The starting design is an antibody Fv whose heavy-chain and light-chain loops both rest on the target, an SMI1 / KNR4 family protein from Pseudomonadota. All structures and effects described here come from computation, not from experiment.

Starting design: VH: EVQLVQSGAEVKKPGSSVKVSCKASGYTFNKYTISWVRQAPGQGLEWMGEIIPIVGFAYYAQKFQGRVTITADESTSTAYMELSSLRSEDTAVYYCARRLSPVSEIFYWGQGTLVTVSS VL: NFMLTQPHSVSESPGKTVTISCTRSSGRIGKNTLQWYQQRPGSAPTTVIYRANYRASGVPDRFSGSIDSSSNSASLTISGLKTEDEADYYCQSHKISLRQDVFGGGTKLTVL

Target: MELGARLPHDYRESMKTDNGGEATIEEDDWELYPIKDNSDRKRLARTCNHIIAETKACFGFGNFPHHALAIASNGLGDQMVFLKESEQFKPEVYVWLHETGEIKLLASSFAKLEKL

Modelled complex:
Amino acid sequence: MELGARLPHDYRESMKTDNGGEATIEEDDWELYPIKDNSDRKRLARTCNHIIAETKACFGFGNFPHHALAIASNGLGDQMVFLKESEQFKPEVYVWLHETGEIKLLASSFAKLEKL
Amino acid sequence: EVQLVQSGAEVKKPGSSVKVSCKASGYTFNKYTISWVRQAPGQGLEWMGEIIPIVGFAYYAQKFQGRVTITADESTSTAYMELSSLRSEDTAVYYCARRLSPVSEIFYWGQGTLVTVSS
Amino acid sequence: NFMLTQPHSVSESPGKTVTISCTRSSGRIGKNTLQWYQQRPGSAPTTVIYRANYRASGVPDRFSGSIDSSSNSASLTISGLKTEDEADYYCQSHKISLRQDVFGGGTKLTVL
Repeated sequence: MELGARLPHDYRESMKTDNGGEATIEEDDWELYPIKDNSDRKRLARTCNHIIAETKACFGFGNFPHHALAIASNGLGDQMVFLKESEQFKPEVYVWLHETGEIKLLASSFAKLEKL
Repeated sequence: EVQLVQSGAEVKKPGSSVKVSCKASGYTFNKYTISWVRQAPGQGLEWMGEIIPIVGFAYYAQKFQGRVTITADESTSTAYMELSSLRSEDTAVYYCARRLSPVSEIFYWGQGTLVTVSS
Repeated sequence: NFMLTQPHSVSESPGKTVTISCTRSSGRIGKNTLQWYQQRPGSAPTTVIYRANYRASGVPDRFSGSIDSSSNSASLTISGLKTEDEADYYCQSHKISLRQDVFGGGTKLTVL
């Protein structure tokens, strides 16, 4: 909710079921950032909204798009992102390539990823 | 050139606290995390936690949760690690370290700070 | 969380080859977040291998790294062993999404 736009439904439901974790697409592995979990006081104390923190850190790169939300990392510096459009994040999943700043379509929706 | 220069050795009594500083130079301080790793005499490396200076978020290993506080001061380009309720087993060399890129492997290491906890 | 397990010590003669293992206790061992450090007495660690099999600048090509998915482990291999290779070696992995680093227990390499 602090994002200024609604997250894709399939992504929200996946993270409610299993917050964070790993996802794979075409044999490329991604570590998903956790989102805030306020289901009880203990979980709230142990979790933070990593997608917001990591996205703010990405803005420090200088060429990270201001309408992008980082949701996962491959460990090389590249980011899996949703792109904001108006009051919603588009359902498509993109990769931001840190070396070039290029944005490429990775999947038509989060549900297309194999979550491990 | 990236440099991490730590504060000098300290001798502490059990039950007290220690705060080790790590002054960074040669890069844009708040773009990169600073990690803290310790090593007790004759033992291995142990990750304690890290801070993302641009957002001020710190992350801790479970073992140290509640006893360690990691902070950063952008105006002085300095990170700090404070460990409270010291015990003899906290005697160690404490290292600060920076990752090669904002989200990748630890690569740059400070010189280490020996903290001795003795009665 | 997970643990990385290394043998406590290994020894071998100059000119020979040694392999140091690093086994991850849970979750898949990943190439992108697996590093090896060398540490000599009294010194800070230095990187020898990053992202499982890339040598850091200045590291001789007799150092190599690999991943074995079936055993969920990584290996550091040092061929043509020299007395200067005598050091402690640590594997390390990074859980990026949780911002947690885990070091292996370390392996003392003795060159006899």

Residues are numbered sequentially along each chain, not by an antibody scheme. The heavy-chain loops lie along the target's helical stretch from His50 to Phe61. Light-chain CDR-L3 forms backbone hydrogen bonds with target Glu31 and His50, while CDR-L1 and CDR-L2 meet the target loop around Leu76. Basic light-chain residues pair with target Glu22, Asp29 and Glu54.

## Heavy-chain Pro102Lys

Heavy-chain Pro102, in CDR-H3, rests against target Phe61. How would you characterise the impact of Pro102Lys on the bound state?

The bound state is predicted to be greatly stabilised, and this variant becomes the working design. Lysine keeps the Phe61 contact, forms a salt bridge with target Glu54, and lies against target Gly77 and Gln79. It also hydrogen-bonds to target Tyr33 and to the backbones of Glu54 and Gly77. It probably satisfies polar groups that proline, with its closed ring and no backbone NH, cannot.

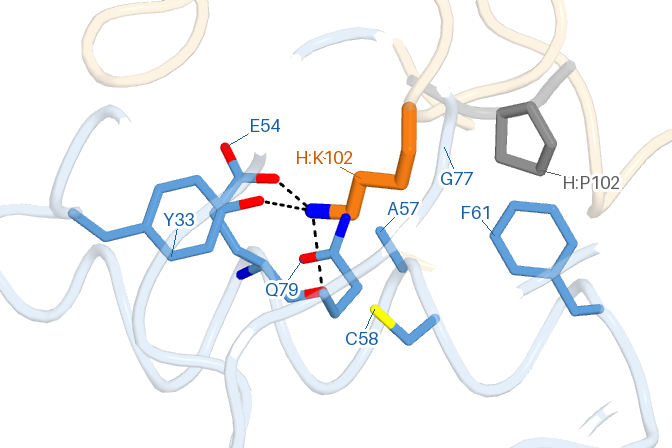
Heavy-chain Pro102Lys near target Tyr33, Glu54 and Phe61, with the old binder laid onto the new pose, the old side chain gray, the new one orange and target residues blue. In every panel, a dashed line is a polar contact in that particular model; the text counts only contacts that most of the models share.

## Heavy-chain Lys102Tyr

The new lysine links target Tyr33 and Glu54. Does replacing it with an aromatic ring, Lys102Tyr, make the antibody bind better?

No, it is predicted to bind worse, so lysine stays. Tyrosine leans on target Ala57 and Phe61 and hydrogen-bonds to Gln79, but the bonds to Tyr33 and Glu54 vanish. Despite some added contacts elsewhere, a bulky, rigid ring seems a poorer fit for this partly polar site.

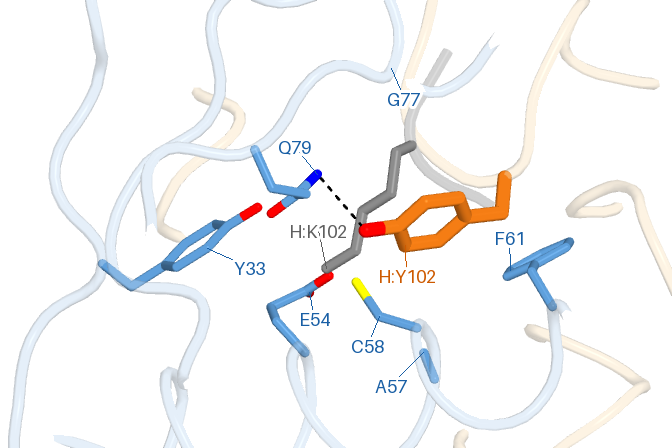
Heavy-chain Lys102Tyr among target Tyr33, Glu54, Ala57, Phe61 and Gln79.

## Heavy-chain Ser101Val

Next door, heavy-chain Ser101 only grazes target Ala57 and Phe61. Does Ser101Val weaken or strengthen the association?

It strengthens the predicted association, and valine joins the working design. It now packs against target Phe61, although light-chain Ile96 loses contact with target Ser73 and Gly75. Valine's methyl groups probably suit the aromatic surface better than serine's hydroxyl does.

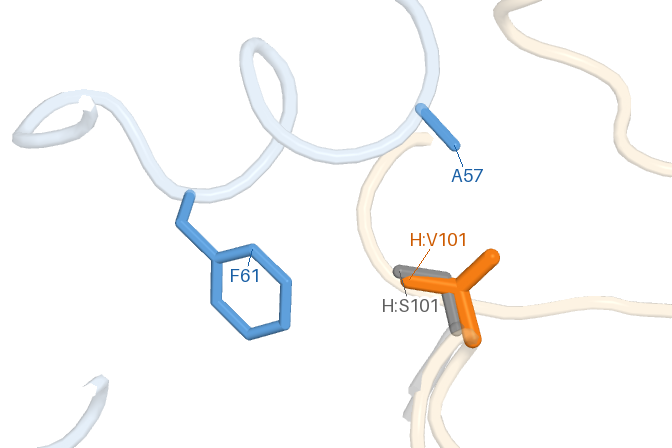
Heavy-chain Ser101Val beside target Ala57 and Phe61.

## Heavy-chain Phe57Ile

Heavy-chain Phe57, in CDR-H2, touches target Ala53 in the starting design but has no consistent partner in the working design. In which direction does Phe57Ile push binding?

Predicted binding stays put, and phenylalanine is kept. Isoleucine just brushes target Ala53, which suggests that neither side chain contributes much.

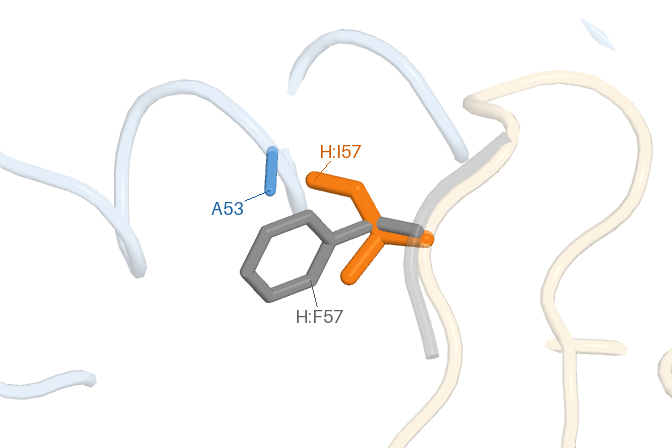
Heavy-chain Phe57Ile with target Ala53.

## Heavy-chain Lys102Pro

Heavy-chain Lys102 still bonds to target Tyr33 and Glu54, now with valine as its neighbour. What does the reversal Lys102Pro do to the bound state?

The modelled bound state is destabilised, and lysine remains. Proline retains only the contact with target Phe61, and heavy-chain Val101 loses its own hold on that ring. Proline may therefore cost both the polar bonds and a useful loop shape.

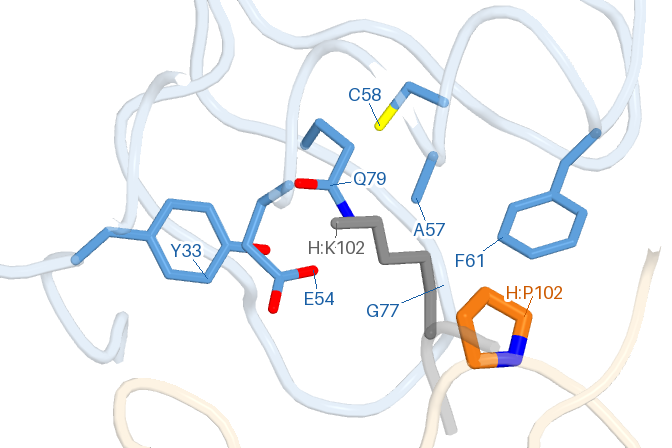
Heavy-chain Lys102Pro near target Tyr33, Glu54, Phe61 and Gly77.

## Heavy-chain Ile52Val

Heavy-chain Ile52, in CDR-H2, scarcely reaches target Ala57. Does trimming it by one carbon, Ile52Val, improve binding?

No, computed binding stays about the same, and the change is not kept. Valine makes the same faint contact. Heavy-chain Ile54 gains contact with target Ala57 while light-chain Asn32 loses target Gly75, and these shifts may offset each other.

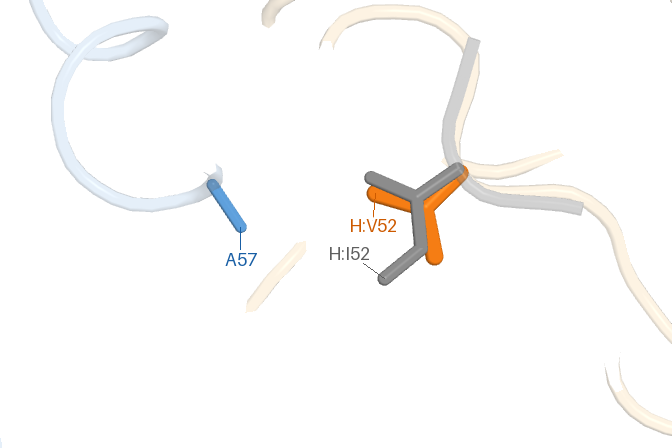
Heavy-chain Ile52Val next to target Ala57.

## Light-chain Ser97Asp

Light-chain Ser97, in CDR-L3, hydrogen-bonds through its backbone to target Glu31 and His50. Its hydroxyl also bonds to Glu31, and it nestles against that residue and target Tyr33. Does Ser97Asp strengthen the association or weaken it?

It weakens the predicted association, so serine stays. The backbone bonds survive, but the hydroxyl's bond is gone and a negative charge now sits close to target Glu31. Repulsion is the likely cause, perhaps compounded by the loss of the salt bridge from light-chain Lys95 to target Glu22.

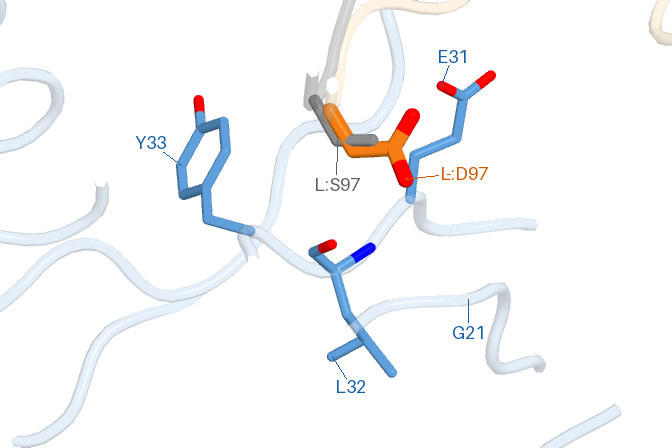
Light-chain Ser97Asp beside target Glu31, Leu32 and Tyr33.

## Light-chain Ser97Phe

The same serine, tucked against target Glu31 and Tyr33, now gives way to a large uncharged residue. Which way does Ser97Phe move binding?

Predicted binding moves sharply downward, and serine is again retained. Phenylalanine lies against target Gly20 and Pro34 instead. Its backbone still bonds to target Glu31 but exchanges His50 for Asn49, and contacts shift in both antibody chains. The ring probably cannot fit where serine sits and so disturbs the wider interface.

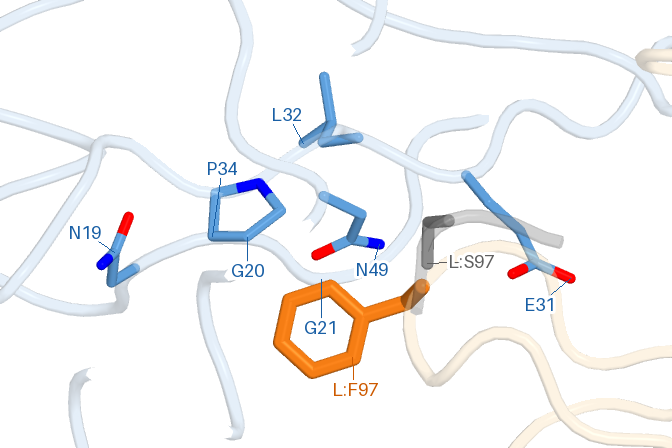
Light-chain Ser97Phe among target Gly20, Glu31, Pro34 and Asn49.

## Heavy-chain Asn30Ser

Heavy-chain Asn30, in CDR-H1, makes only glancing contact with target Gly60. How does Asn30Ser affect the bound state?

The computed bound state is essentially unaltered, and asparagine stays. Serine skims the same glycine, so this edge position seems to have little at stake.

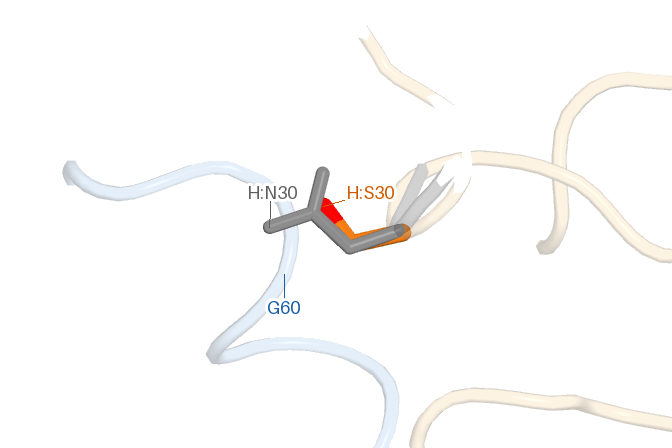
Heavy-chain Asn30Ser with target Gly60.

## Heavy-chain Lys31Asn

In the working design, neighbouring heavy-chain Lys31 hardly meets target Gly60 and Phe61. Does Lys31Asn make the antibody bind better?

No, binding is expected to stay about the same, and lysine is kept. Asparagine gains a hydrogen bond to the backbone of target Gly60, while light-chain Asn32 loses contact with target Gly75. A hydrogen bond at the rim may earn little because it merely replaces one with water.

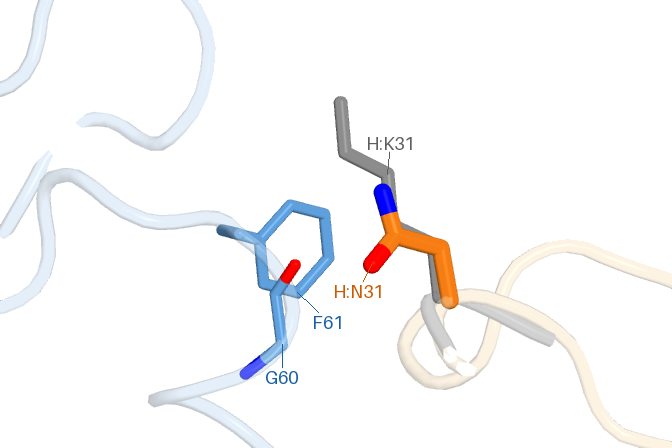
Heavy-chain Lys31Asn near target Gly60 and Phe61.

## Light-chain Ile96Arg

Light-chain Ile96, in CDR-L3, lies against target Glu31 and bonds to it through its own backbone. Does the Ile96Arg variant weaken or strengthen the association?

It greatly weakens the modelled association, and isoleucine stays. Arginine keeps the Glu31 contacts, touches target Gly75 and hydrogen-bonds to target Ser73, but forms no salt bridge. Elsewhere, heavy-chain Lys102 loses its bond to target Tyr33, heavy-chain Val103 leaves target Leu76, and light-chain Arg28 loses its salt bridge with target Glu22. Making room for the long, charged side chain apparently costs more than the local gains repay.

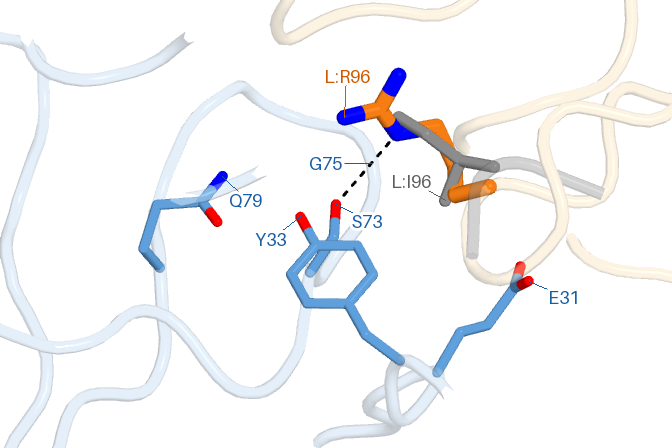
Light-chain Ile96Arg among target Glu31, Tyr33, Ser73 and Gly75.

## Heavy-chain Lys102Asn

Heavy-chain Lys102 bonds to target Tyr33 and Glu54 and runs alongside Phe61, Gly77 and Gln79. In which direction does Lys102Asn, with its shorter, neutral side chain, push binding?

Predicted binding hardly moves, and lysine remains in the working design. Asparagine keeps only the packing against target Gly77, so the contacts do not explain the result. Since proline and tyrosine both fare worse, a polar side chain without a ring may matter more here than the salt bridge itself.

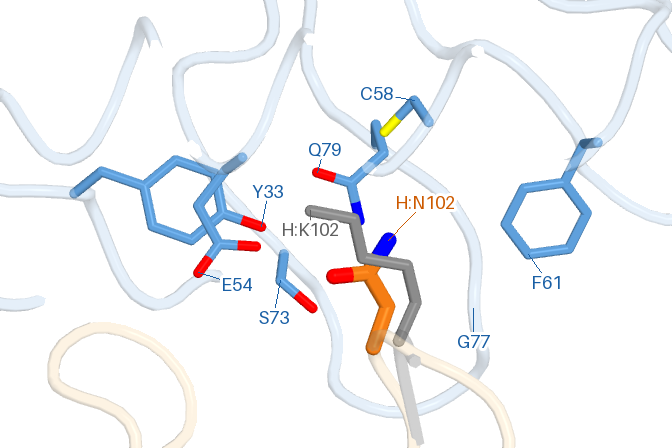
Heavy-chain Lys102Asn near target Tyr33, Glu54, Gly77 and Gln79.

## Heavy-chain Leu100Trp

Heavy-chain Leu100, in CDR-H3, sits against target Phe61. How would you describe the effect of Leu100Trp on the bound state?

Its predicted stability is much the same, and leucine is kept. Tryptophan gives up the Phe61 contact and only brushes target His98. The loss may be tolerated because heavy-chain Val101 and Lys102 still cover Phe61.

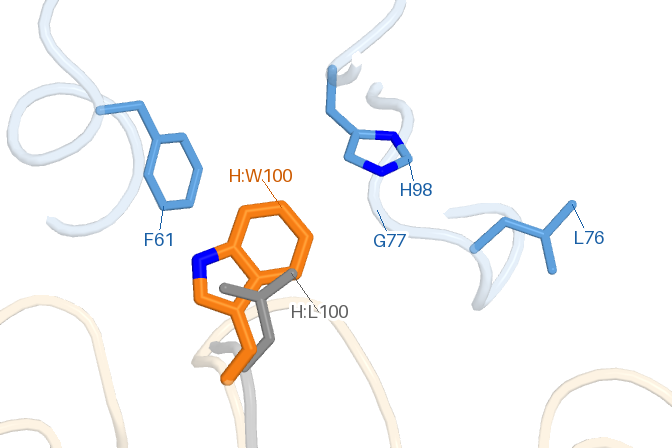
Heavy-chain Leu100Trp with target Phe61, Leu76 and His98.

## Heavy-chain Val55Tyr

Heavy-chain Val55, in CDR-H2, rests on Ala53, Lys56 and Ala57 of the target helix. Does enlarging it with Val55Tyr give better binding?

No, modelled binding stays roughly level, and valine remains. Tyrosine contacts only target Lys56, while heavy-chain Ile52 settles against target Ala57. The packing appears to be redistributed with no net gain.

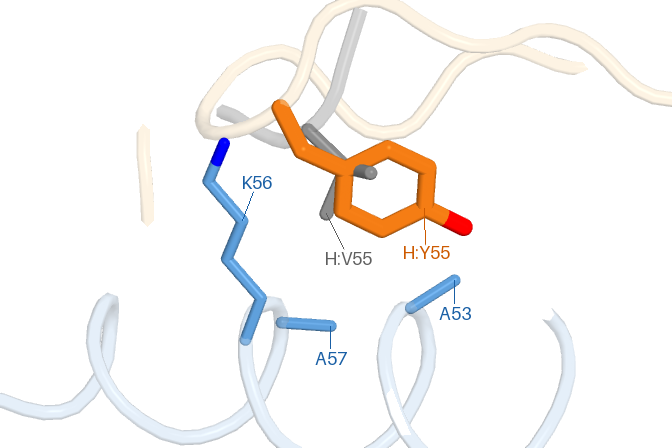
Heavy-chain Val55Tyr beside target Ala53, Lys56 and Ala57.

## Heavy-chain Val103Thr

Heavy-chain Val103, in CDR-H3, touches target Leu76. Does Val103Thr, which swaps a methyl for a hydroxyl, weaken or strengthen the association?

It is predicted to do neither, so valine stays. Threonine has nearly the same branched shape and keeps the Leu76 contact, which probably explains the tolerance.

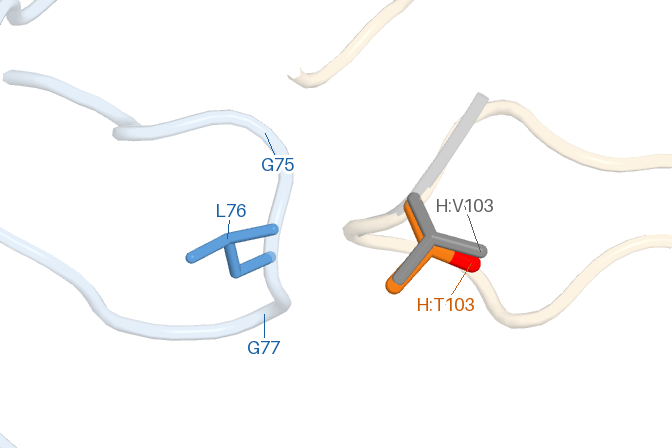
Heavy-chain Val103Thr next to target Gly75, Leu76 and Gly77.

## Heavy-chain Val101Ile

Heavy-chain Val101 presses on target Phe61. Where does the extra carbon of Val101Ile take binding?

Computed binding stays about where it is, and valine is retained. Isoleucine meets target Ala57 in place of Phe61, seemingly trading one nonpolar contact for another of similar worth.

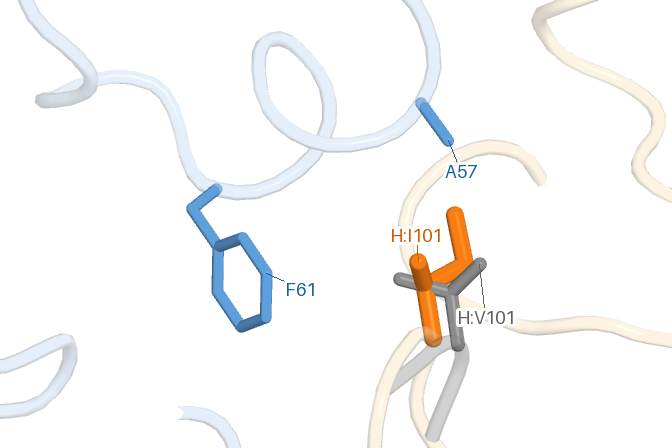
Heavy-chain Val101Ile with target Ala57 and Phe61.

## The final design and what the target wants

The best design carries heavy-chain Ser101Val/Pro102Lys with an unchanged light chain. It is predicted to bind far better than the starting design, and its interface is modelled with confidence.

Final design: VH: EVQLVQSGAEVKKPGSSVKVSCKASGYTFNKYTISWVRQAPGQGLEWMGEIIPIVGFAYYAQKFQGRVTITADESTSTAYMELSSLRSEDTAVYYCARRLVKVSEIFYWGQGTLVTVSS VL: NFMLTQPHSVSESPGKTVTISCTRSSGRIGKNTLQWYQQRPGSAPTTVIYRANYRASGVPDRFSGSIDSSSNSASLTISGLKTEDEADYYCQSHKISLRQDVFGGGTKLTVL

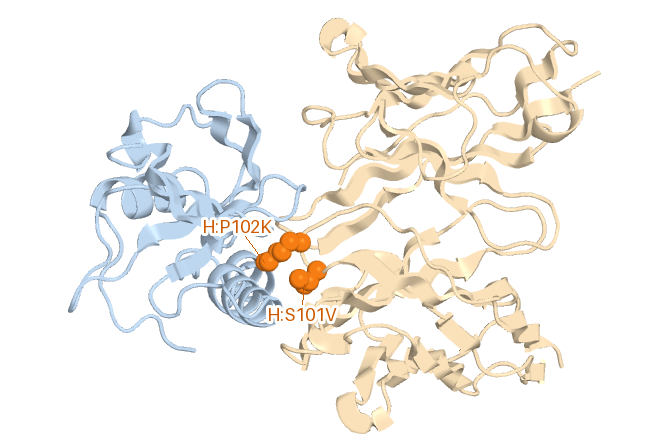
The whole final complex, with the target pale blue, the antibody pale orange and the side chains of heavy-chain Ser101Val/Pro102Lys as orange spheres.

The predictions favor a CDR-H3 that spans the gap between target Phe61 and the Leu76 loop. Heavy-chain position 101 does well with a branched nonpolar residue, either valine or isoleucine. Position 102 prefers a polar side chain without a ring: lysine reaches target Tyr33 and Glu54, though asparagine does about as well. The changes tried at heavy-chain positions 100 and 103, and in CDR-H1 and CDR-H2, make little predicted difference.

On the light chain, the favored design holds the CDR-L3 backbone against target Glu31 and His50, with nonpolar Ile96 and small, hydroxyl-bearing Ser97. Light-chain Arg28, Lys95 and Arg99 pair with the target's acidic residues, although no variant tests them directly. The predictions argue against proline or tyrosine at heavy-chain position 102, against a negative charge at light-chain position 97, and most strongly against a large ring there or arginine at light-chain position 96.